The target is the C-terminal part of sporulation initiation factor Spo0A from Ruminococcus.

Target sequence: MNNVVAIIVKTLLNLGIAPNTKGYHYLRDVIFMCVTSNEHITNFSKTLYAKLADKYQTSECSIERAVRHAIKSGWYRHNEELAEKIFMNTLQSTNDIPTNSVFISTVSEWIRINCADLL

Starting nanobody (VHH), numbered sequentially along the chain: QVQLVETGGGLVQPGGSLRLSCTASGYIYDDYLDNWVRQAPGKGLEWLSGISSSGRNIYYVDSVKGRFTISRDNAKNTLYLQMNSLQPDDTAVYFCARKVVDIDRLTVTFYWGQGTQVTVSS

Predicted starting complex, target first:
Amino acid sequence: MNNVVAIIVKTLLNLGIAPNTKGYHYLRDVIFMCVTSNEHITNFSKTLYAKLADKYQTSECSIERAVRHAIKSGWYRHNEELAEKIFMNTLQSTNDIPTNSVFISTVSEWIRINCADLL
Amino acid sequence: QVQLVETGGGLVQPGGSLRLSCTASGYIYDDYLDNWVRQAPGKGLEWLSGISSSGRNIYYVDSVKGRFTISRDNAKNTLYLQMNSLQPDDTAVYFCARKVVDIDRLTVTFYWGQGTQVTVSS
């Protein structure tokens, strides 16, 4: 149970996400929800950002911006080996930074597949 | 905290039916999976069926498909298991369990009832 959060934290740090940022905390929480939820979440940005906005007493826009910033600033620091494993689709050039939605869904699916015993 | 109480167990003849109930009280979470699990004498826990808090996701182990039906009444906060065509090897203590996902604490927690005895015997 605690291992799920630890796996998420390790994955985010290795993907270059700075741990002292609001975006890191939002990413940790939203990936936790994607990985552990008992519901099939098809439009997760609406549902999940609303839950985070309530938890953190902020707007969904602020959450989205902070997540975007964390992904962009971290993308050039990430562990290349892990990023290739997780984002197996070819990302080309410096402009191939995943969107918030792609980052969240791809990392969540990688964790579900590779860490299923912990779920 | 969540508290779960099972009722509806008893003695039934082979081929008979029983309906188990599990009433939940305490804090109402919005993301949980309710489950039925049984333990036959001298054996381990066997997961049988689960239903998500929305009711949209329903799961059964193959051995009970067609005989057991899980359902819930959210207005009464009550989980049901309709058991038909019961056989002696269905004899067990039946538990309900709620798997709760808590975003505020980042935890997954299981809450368990005390169990209700089902005995299938001539």

All structures and binding outcomes here are computational predictions, and none was measured.

## Mutant 1: p.Asp102Tyr

In the starting nanobody, the first parent, Asp102 of CDR3 only grazed the target's Phe32. Replacing it with tyrosine was predicted to diminish binding. The mutant could not be placed on the target with confidence, and the original light contact offered little explanation.

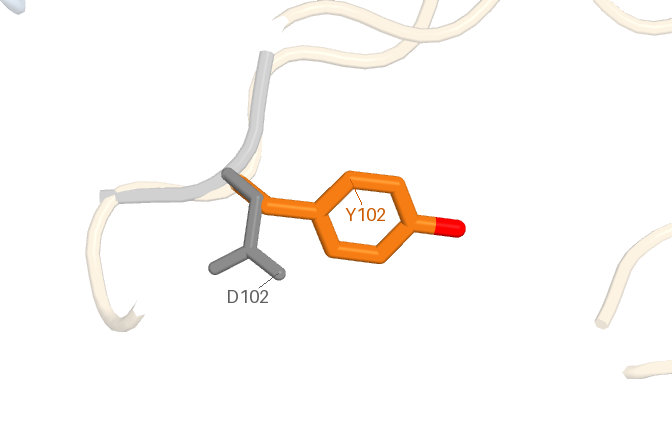
The p.Asp102Tyr edit, with the old side chain gray and the new one orange; target residues are blue in close-ups, but none is near enough to appear here. The close-ups each come from a single predicted structure, whose polar contacts are dashed; the discussion ignores those that don't recur across predictions.

## Mutant 2: p.Asp31Asn

Asp31 in CDR1 rested against the target's Ser37 and hydrogen-bonded to Ser37 and Asn38, including the Asn38 backbone. With asparagine in its place, the nanobody was expected to be a weaker binder. No reliable pose emerged. Since asparagine is about the same size, the loss may reflect the missing charge or the exchange of a hydrogen-bond acceptor for a donor.

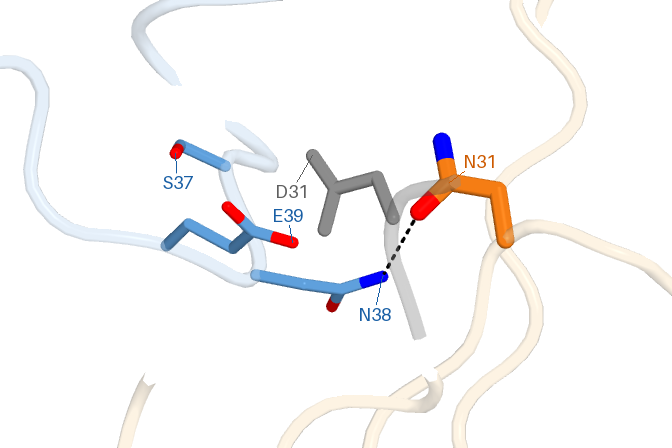
The p.Asp31Asn edit beside target residues Ser37, Asn38 and Glu39.

## Mutant 3: p.Val108Ile

Val108 in CDR3 lay against the target's Met1, Phe32 and Thr36. Isoleucine, one carbon larger, was favored by the calculation, and this mutant became the parent.

Ile108 kept only the packing with Thr36, and the binder's Lys99 lost a hydrogen bond to the target's Asn38. The larger side chain may have fitted better locally, but the contacts did not explain the gain.

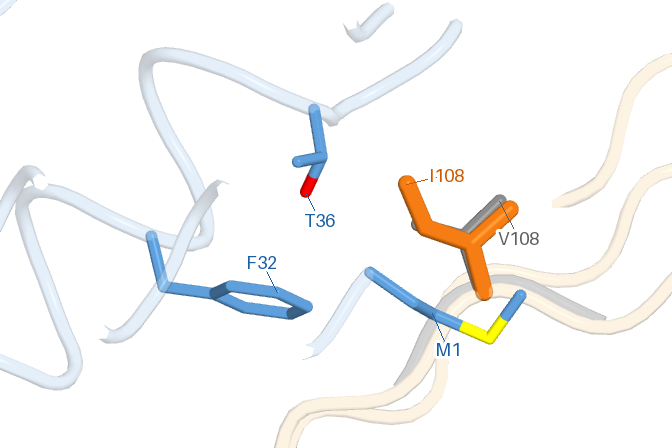
The p.Val108Ile edit with the target's Met1, Phe32 and Thr36.

## Mutant 4: p.Leu33Gly

Leu33 in CDR1 leaned on the target's Asn38, and the edit to glycine removed its side chain. This mutant was predicted to bind much more weakly than the parent. Its position on the target was uncertain. Glycine gives up packing and loosens the backbone, which this particular parent may have tolerated poorly.

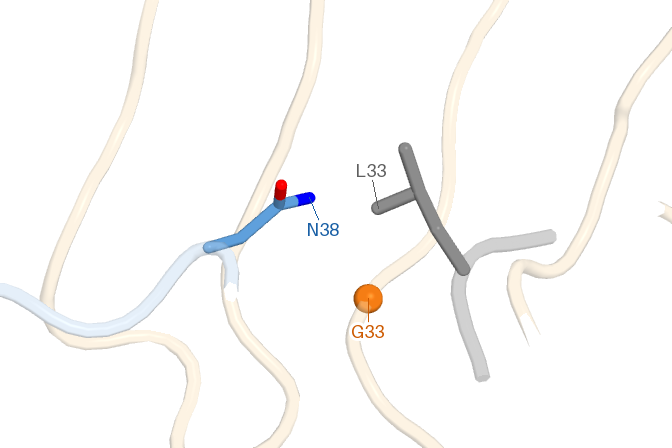
The p.Leu33Gly edit next to the target's Asn38.

## Mutant 5: p.Lys99Arg

In the parent, Lys99 of CDR3 made only glancing contact with the target's Thr36 and Asn38. Changing it to arginine was predicted to boost binding, and the edit was carried forward alongside Ile108.

Arg99 hydrogen-bonded to the backbone of Thr36 and engaged Asn38 through both its side chain and its own backbone. Both residues are positive, so the likely advantage was arginine's longer reach and broad guanidinium group, which can donate hydrogen bonds in several directions.

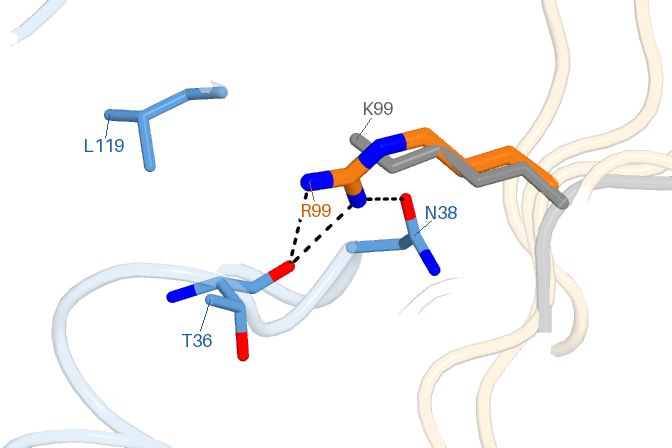
The p.Lys99Arg edit among target residues Thr36, Asn38 and Leu119.

## Mutant 6: p.Ser53Asp

Ser53 in CDR2 used both its backbone and its hydroxyl to hydrogen-bond with the target's Glu39. The predicted effect of aspartate here was strongly negative.

Asp53 put a negative charge close to Glu39, and repulsion was the probable cause. The binder's Tyr32, Asn57 and Tyr59 picked up contacts with the same target loop, but its Asp30 lost a salt bridge to the target's Lys51, and its Asp31 let go of the target's Ser37.

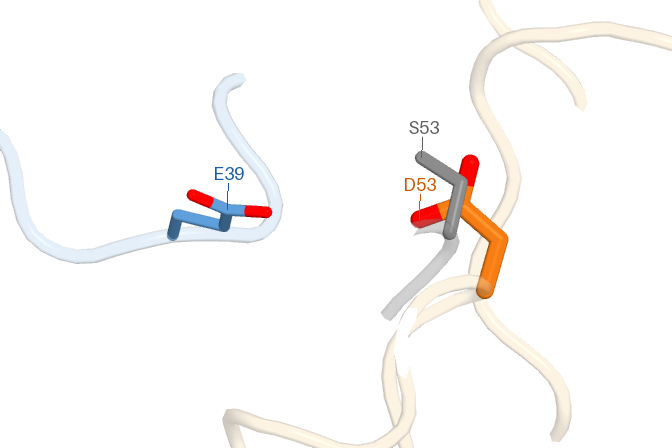
The p.Ser53Asp edit and the target's Glu39.

## Mutant 7: p.Asp31Asn

Asparagine was tried again at binder position 31, now with Ile108 and Arg99 present and Asp31 still bonded to the target's Ser37 and Asn38. The calculation strongly disfavored it and gave no dependable pose. Arg99's added hydrogen bonds apparently could not stand in for the carboxylate.

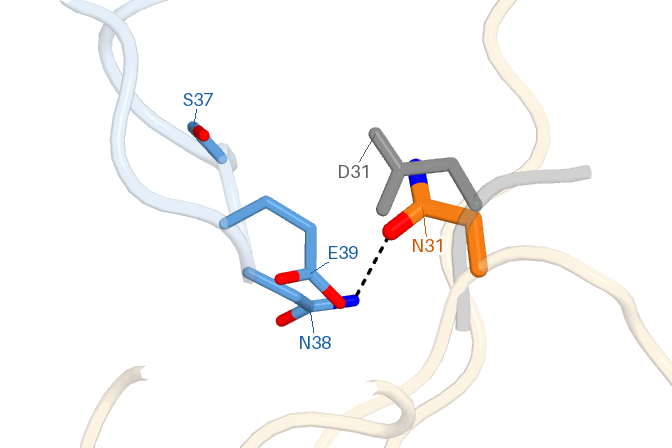
The p.Asp31Asn edit with the target's Ser37, Asn38 and Glu39.

## Mutant 8: p.Leu106Glu

Leu106 in CDR3 nestled against the target's Val5, Arg28, Asp29 and Phe32, all in helices. The glutamate mutant was expected to be a far weaker binder, and its placement was unresolved. Although glutamate could in principle pair with Arg28, it probably sacrificed nonpolar packing while bringing a negative charge near Asp29.

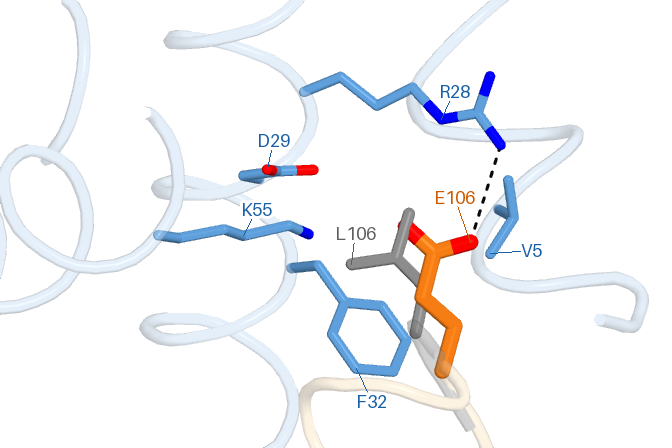
The p.Leu106Glu edit with target residues Val5, Arg28, Asp29, Phe32 and Lys55.

## Mutant 9: p.Ser53Glu

This edit put glutamate in place of the binder's Ser53, a hydrogen-bond partner of the target's Glu39. The mutant was predicted to bind more weakly.

Glu53 again brought a like charge close to Glu39. The binder's Asp31 and Tyr59 gained hydrogen bonds to the target's Asn38 and His40, respectively, but Asp30 lost its salt bridge and Asp31 its packing. The penalty was smaller than with aspartate, perhaps because a longer side chain has more freedom to ease the repulsion.

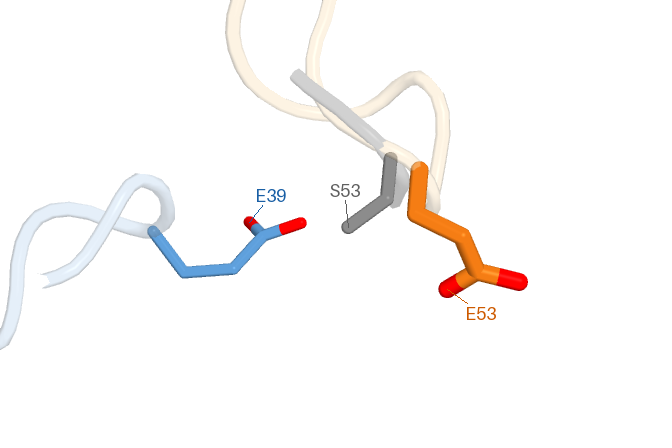
The p.Ser53Glu edit beside the target's Glu39.

## Mutant 10: p.Asn57Arg

Asn57 in CDR2 hydrogen-bonded to the backbone of the target's Asn38. Arginine left predicted binding essentially unchanged, so the parent was kept. Arg57 gave up that bond and settled against the target's His40, in what seemed an even trade.

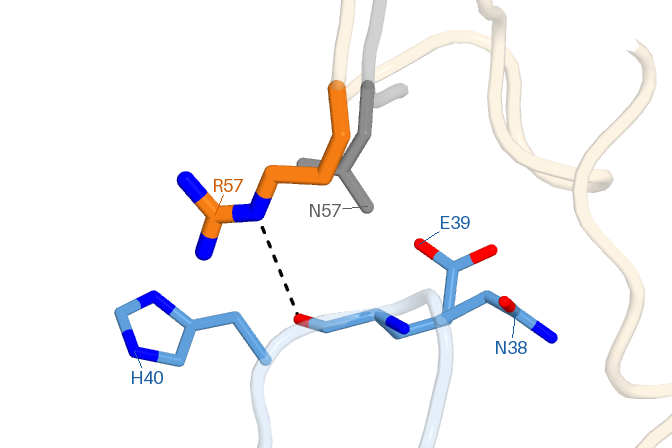
The p.Asn57Arg edit near target residues Asn38, Glu39 and His40.

## Mutant 11: p.Asp31Phe

Here an aromatic ring replaced the binder's Asp31 carboxylate, which had bonded to the target's Ser37 and Asn38. The edit was predicted to diminish binding sharply.

Phe31 packed instead against the target's Met33, Phe44, Thr47 and Lys51. Meanwhile, the binder's Ser53 and Ser54 lost hydrogen bonds to the target's Glu39, and Arg99 lost its backbone bond to Asn38. The new packing appeared to come at the expense of a more valuable polar network.

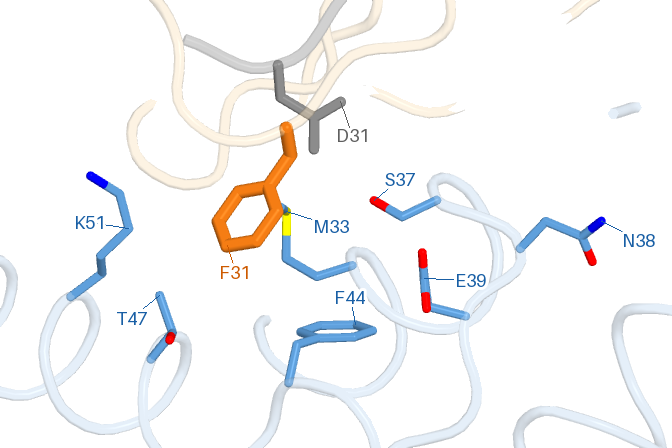
The p.Asp31Phe edit with target residues including Met33, Ser37, Asn38, Phe44, Thr47 and Lys51.

## Mutant 12: p.Arg99His

The binder's Arg99, hydrogen-bonded to the target's Thr36 and Asn38, was changed to histidine. This mutant was heavily disfavored by the calculation, and no trustworthy complex was obtained. Histidine is shorter and usually neutral, so it probably could not span the same partners.

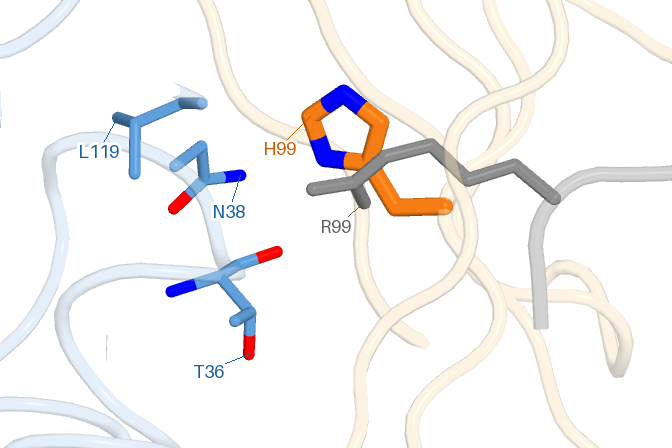
The p.Arg99His edit with the target's Thr36, Asn38 and Leu119.

## Mutant 13: p.Asn57Gln

Glutamine added one carbon to the binder's Asn57, whose amide bonded to the backbone of the target's Asn38. The predicted effect was about neutral, and the edit was not kept. Gln57 turned to the target's His40, both packing and hydrogen-bonding there. Together with the arginine result, this suggested that the position accepts several polar side chains.

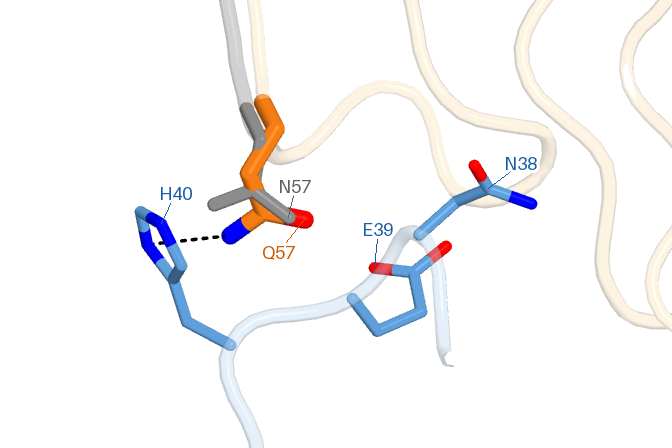
The p.Asn57Gln edit alongside the target's Asn38, Glu39 and His40.

## Mutant 14: p.Val101Gly

Val101 in CDR3 sat against the target's Phe32 and Thr36. With glycine there, the nanobody was predicted to bind far more weakly, and its pose was unreliable. Removing the side chain likely left that helical surface uncovered and made CDR3 more flexible.

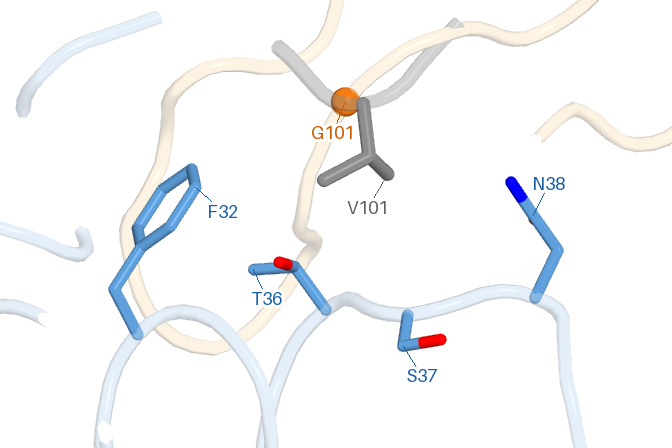
The p.Val101Gly edit laid onto the parent's pose, with target residues Phe32, Thr36, Ser37 and Asn38.

## Mutant 15: p.Leu33Ile

The binder's Leu33, still resting on the target's Asn38, was exchanged for its isomer isoleucine. The result was expected to be a much weaker binder. There was no convincing pose to inspect, but isoleucine branches closer to the backbone and may have crowded this spot.

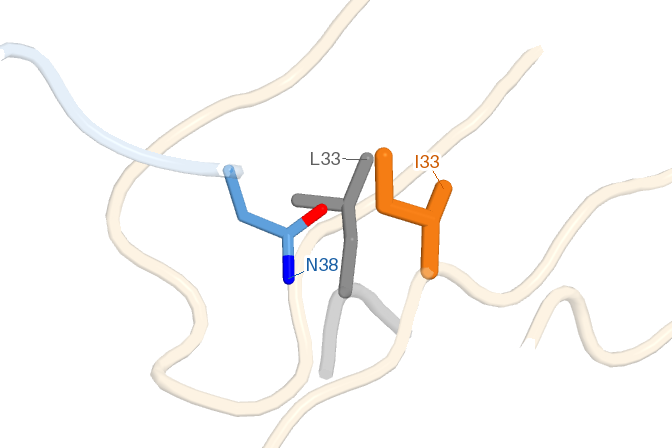
The p.Leu33Ile edit and the target's Asn38.

## Mutant 16: p.Asp31His

Histidine took the place of the binder's Asp31, opposite its hydrogen-bond partners Ser37 and Asn38 on the target. The predicted effect was large and negative, with the binding geometry left uncertain. Like asparagine and phenylalanine, histidine lacks the compact carboxylate that this site seemed to need.

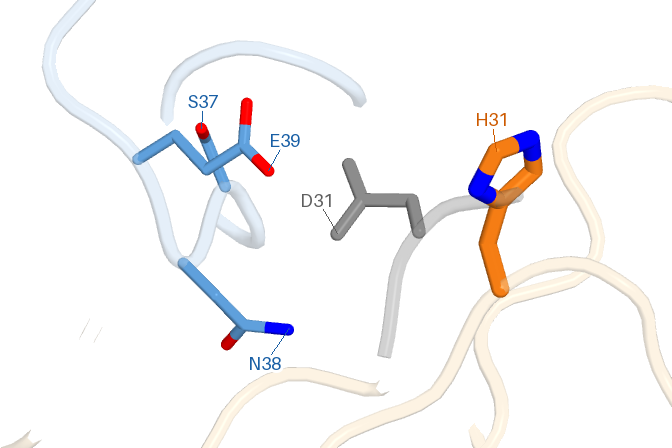
The p.Asp31His edit near the target's Ser37, Asn38 and Glu39.

## Mutant 17: p.Leu33Gly

Glycine again replaced the binder's Leu33, which packed against the target's Asn38, this time in the parent carrying Arg99. The mutant was predicted to bind more tightly and became the new parent.

Gly33 hardly reached Asn38, but the binder's Ser52 now packed against that residue, and its Asn57 gained a hydrogen bond to the backbone of the target's Glu39. The same edit had been strongly disfavored in mutant 4, which differed only in having Lys99. Perhaps, once Arg99 held Asn38, removing leucine let CDR2 settle closer. Variability in the calculation could also have contributed to the reversal.

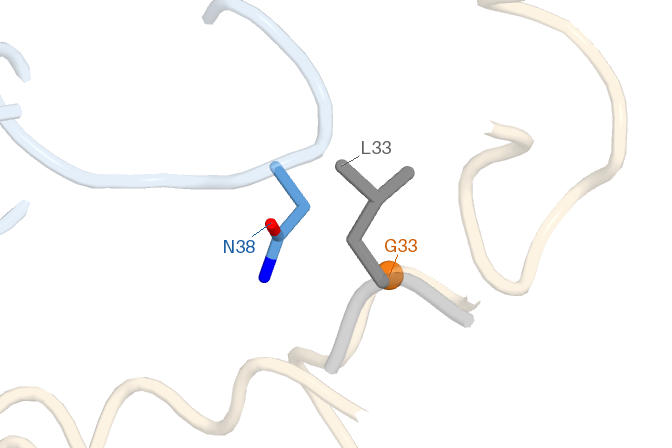
The p.Leu33Gly edit with the target's Asn38.

## The final design

The best design overall combined p.Leu33Gly, p.Lys99Arg and p.Val108Ile: QVQLVETGGGLVQPGGSLRLSCTASGYIYDDYGDNWVRQAPGKGLEWLSGISSSGRNIYYVDSVKGRFTISRDNAKNTLYLQMNSLQPDDTAVYFCARRVVDIDRLTITFYWGQGTQVTVSS

It was predicted to bind much more tightly than the starting nanobody, with moderate confidence in the modelled interface.

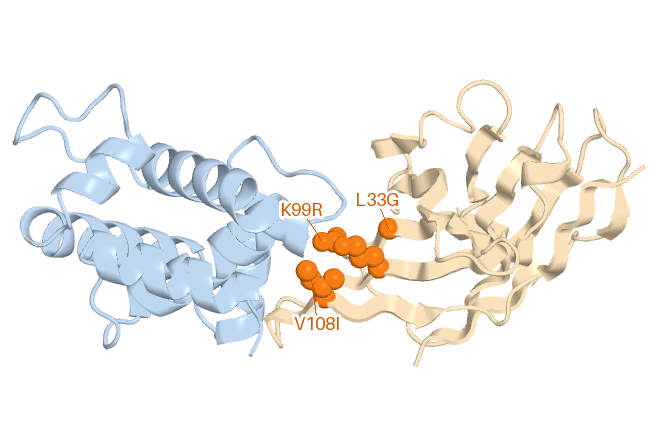
The final complex, with the target pale blue, the binder pale orange and the side chains that differ from the start as orange spheres.

## What this target wants

The predictions favored a polar grip on the target loop from Ser37 to His40. The binder's Asp31 held Ser37 and Asn38, and every replacement tried was disfavored. Arginine at binder position 99, preferred over lysine and histidine, linked the target's Thr36 and Asn38. In CDR2, Ser52, Ser53 and Ser54 offered hydrogen bonds to the target's Glu39, while Arg56 supplied a salt bridge. Binder position 57 was more forgiving, with asparagine, glutamine and arginine faring alike.

On the target's helical surface around Asp29, Phe32 and Thr36, the favored design used branched nonpolar side chains: Val101, Leu106, Ile108 and the untested Ile103.

The calculations argued against acidic residues at binder positions 53 and 106, glycine at 101, tyrosine at 102 and isoleucine at 33. They favored glycine at 33 only with Arg99 present, so those two positions are best chosen together.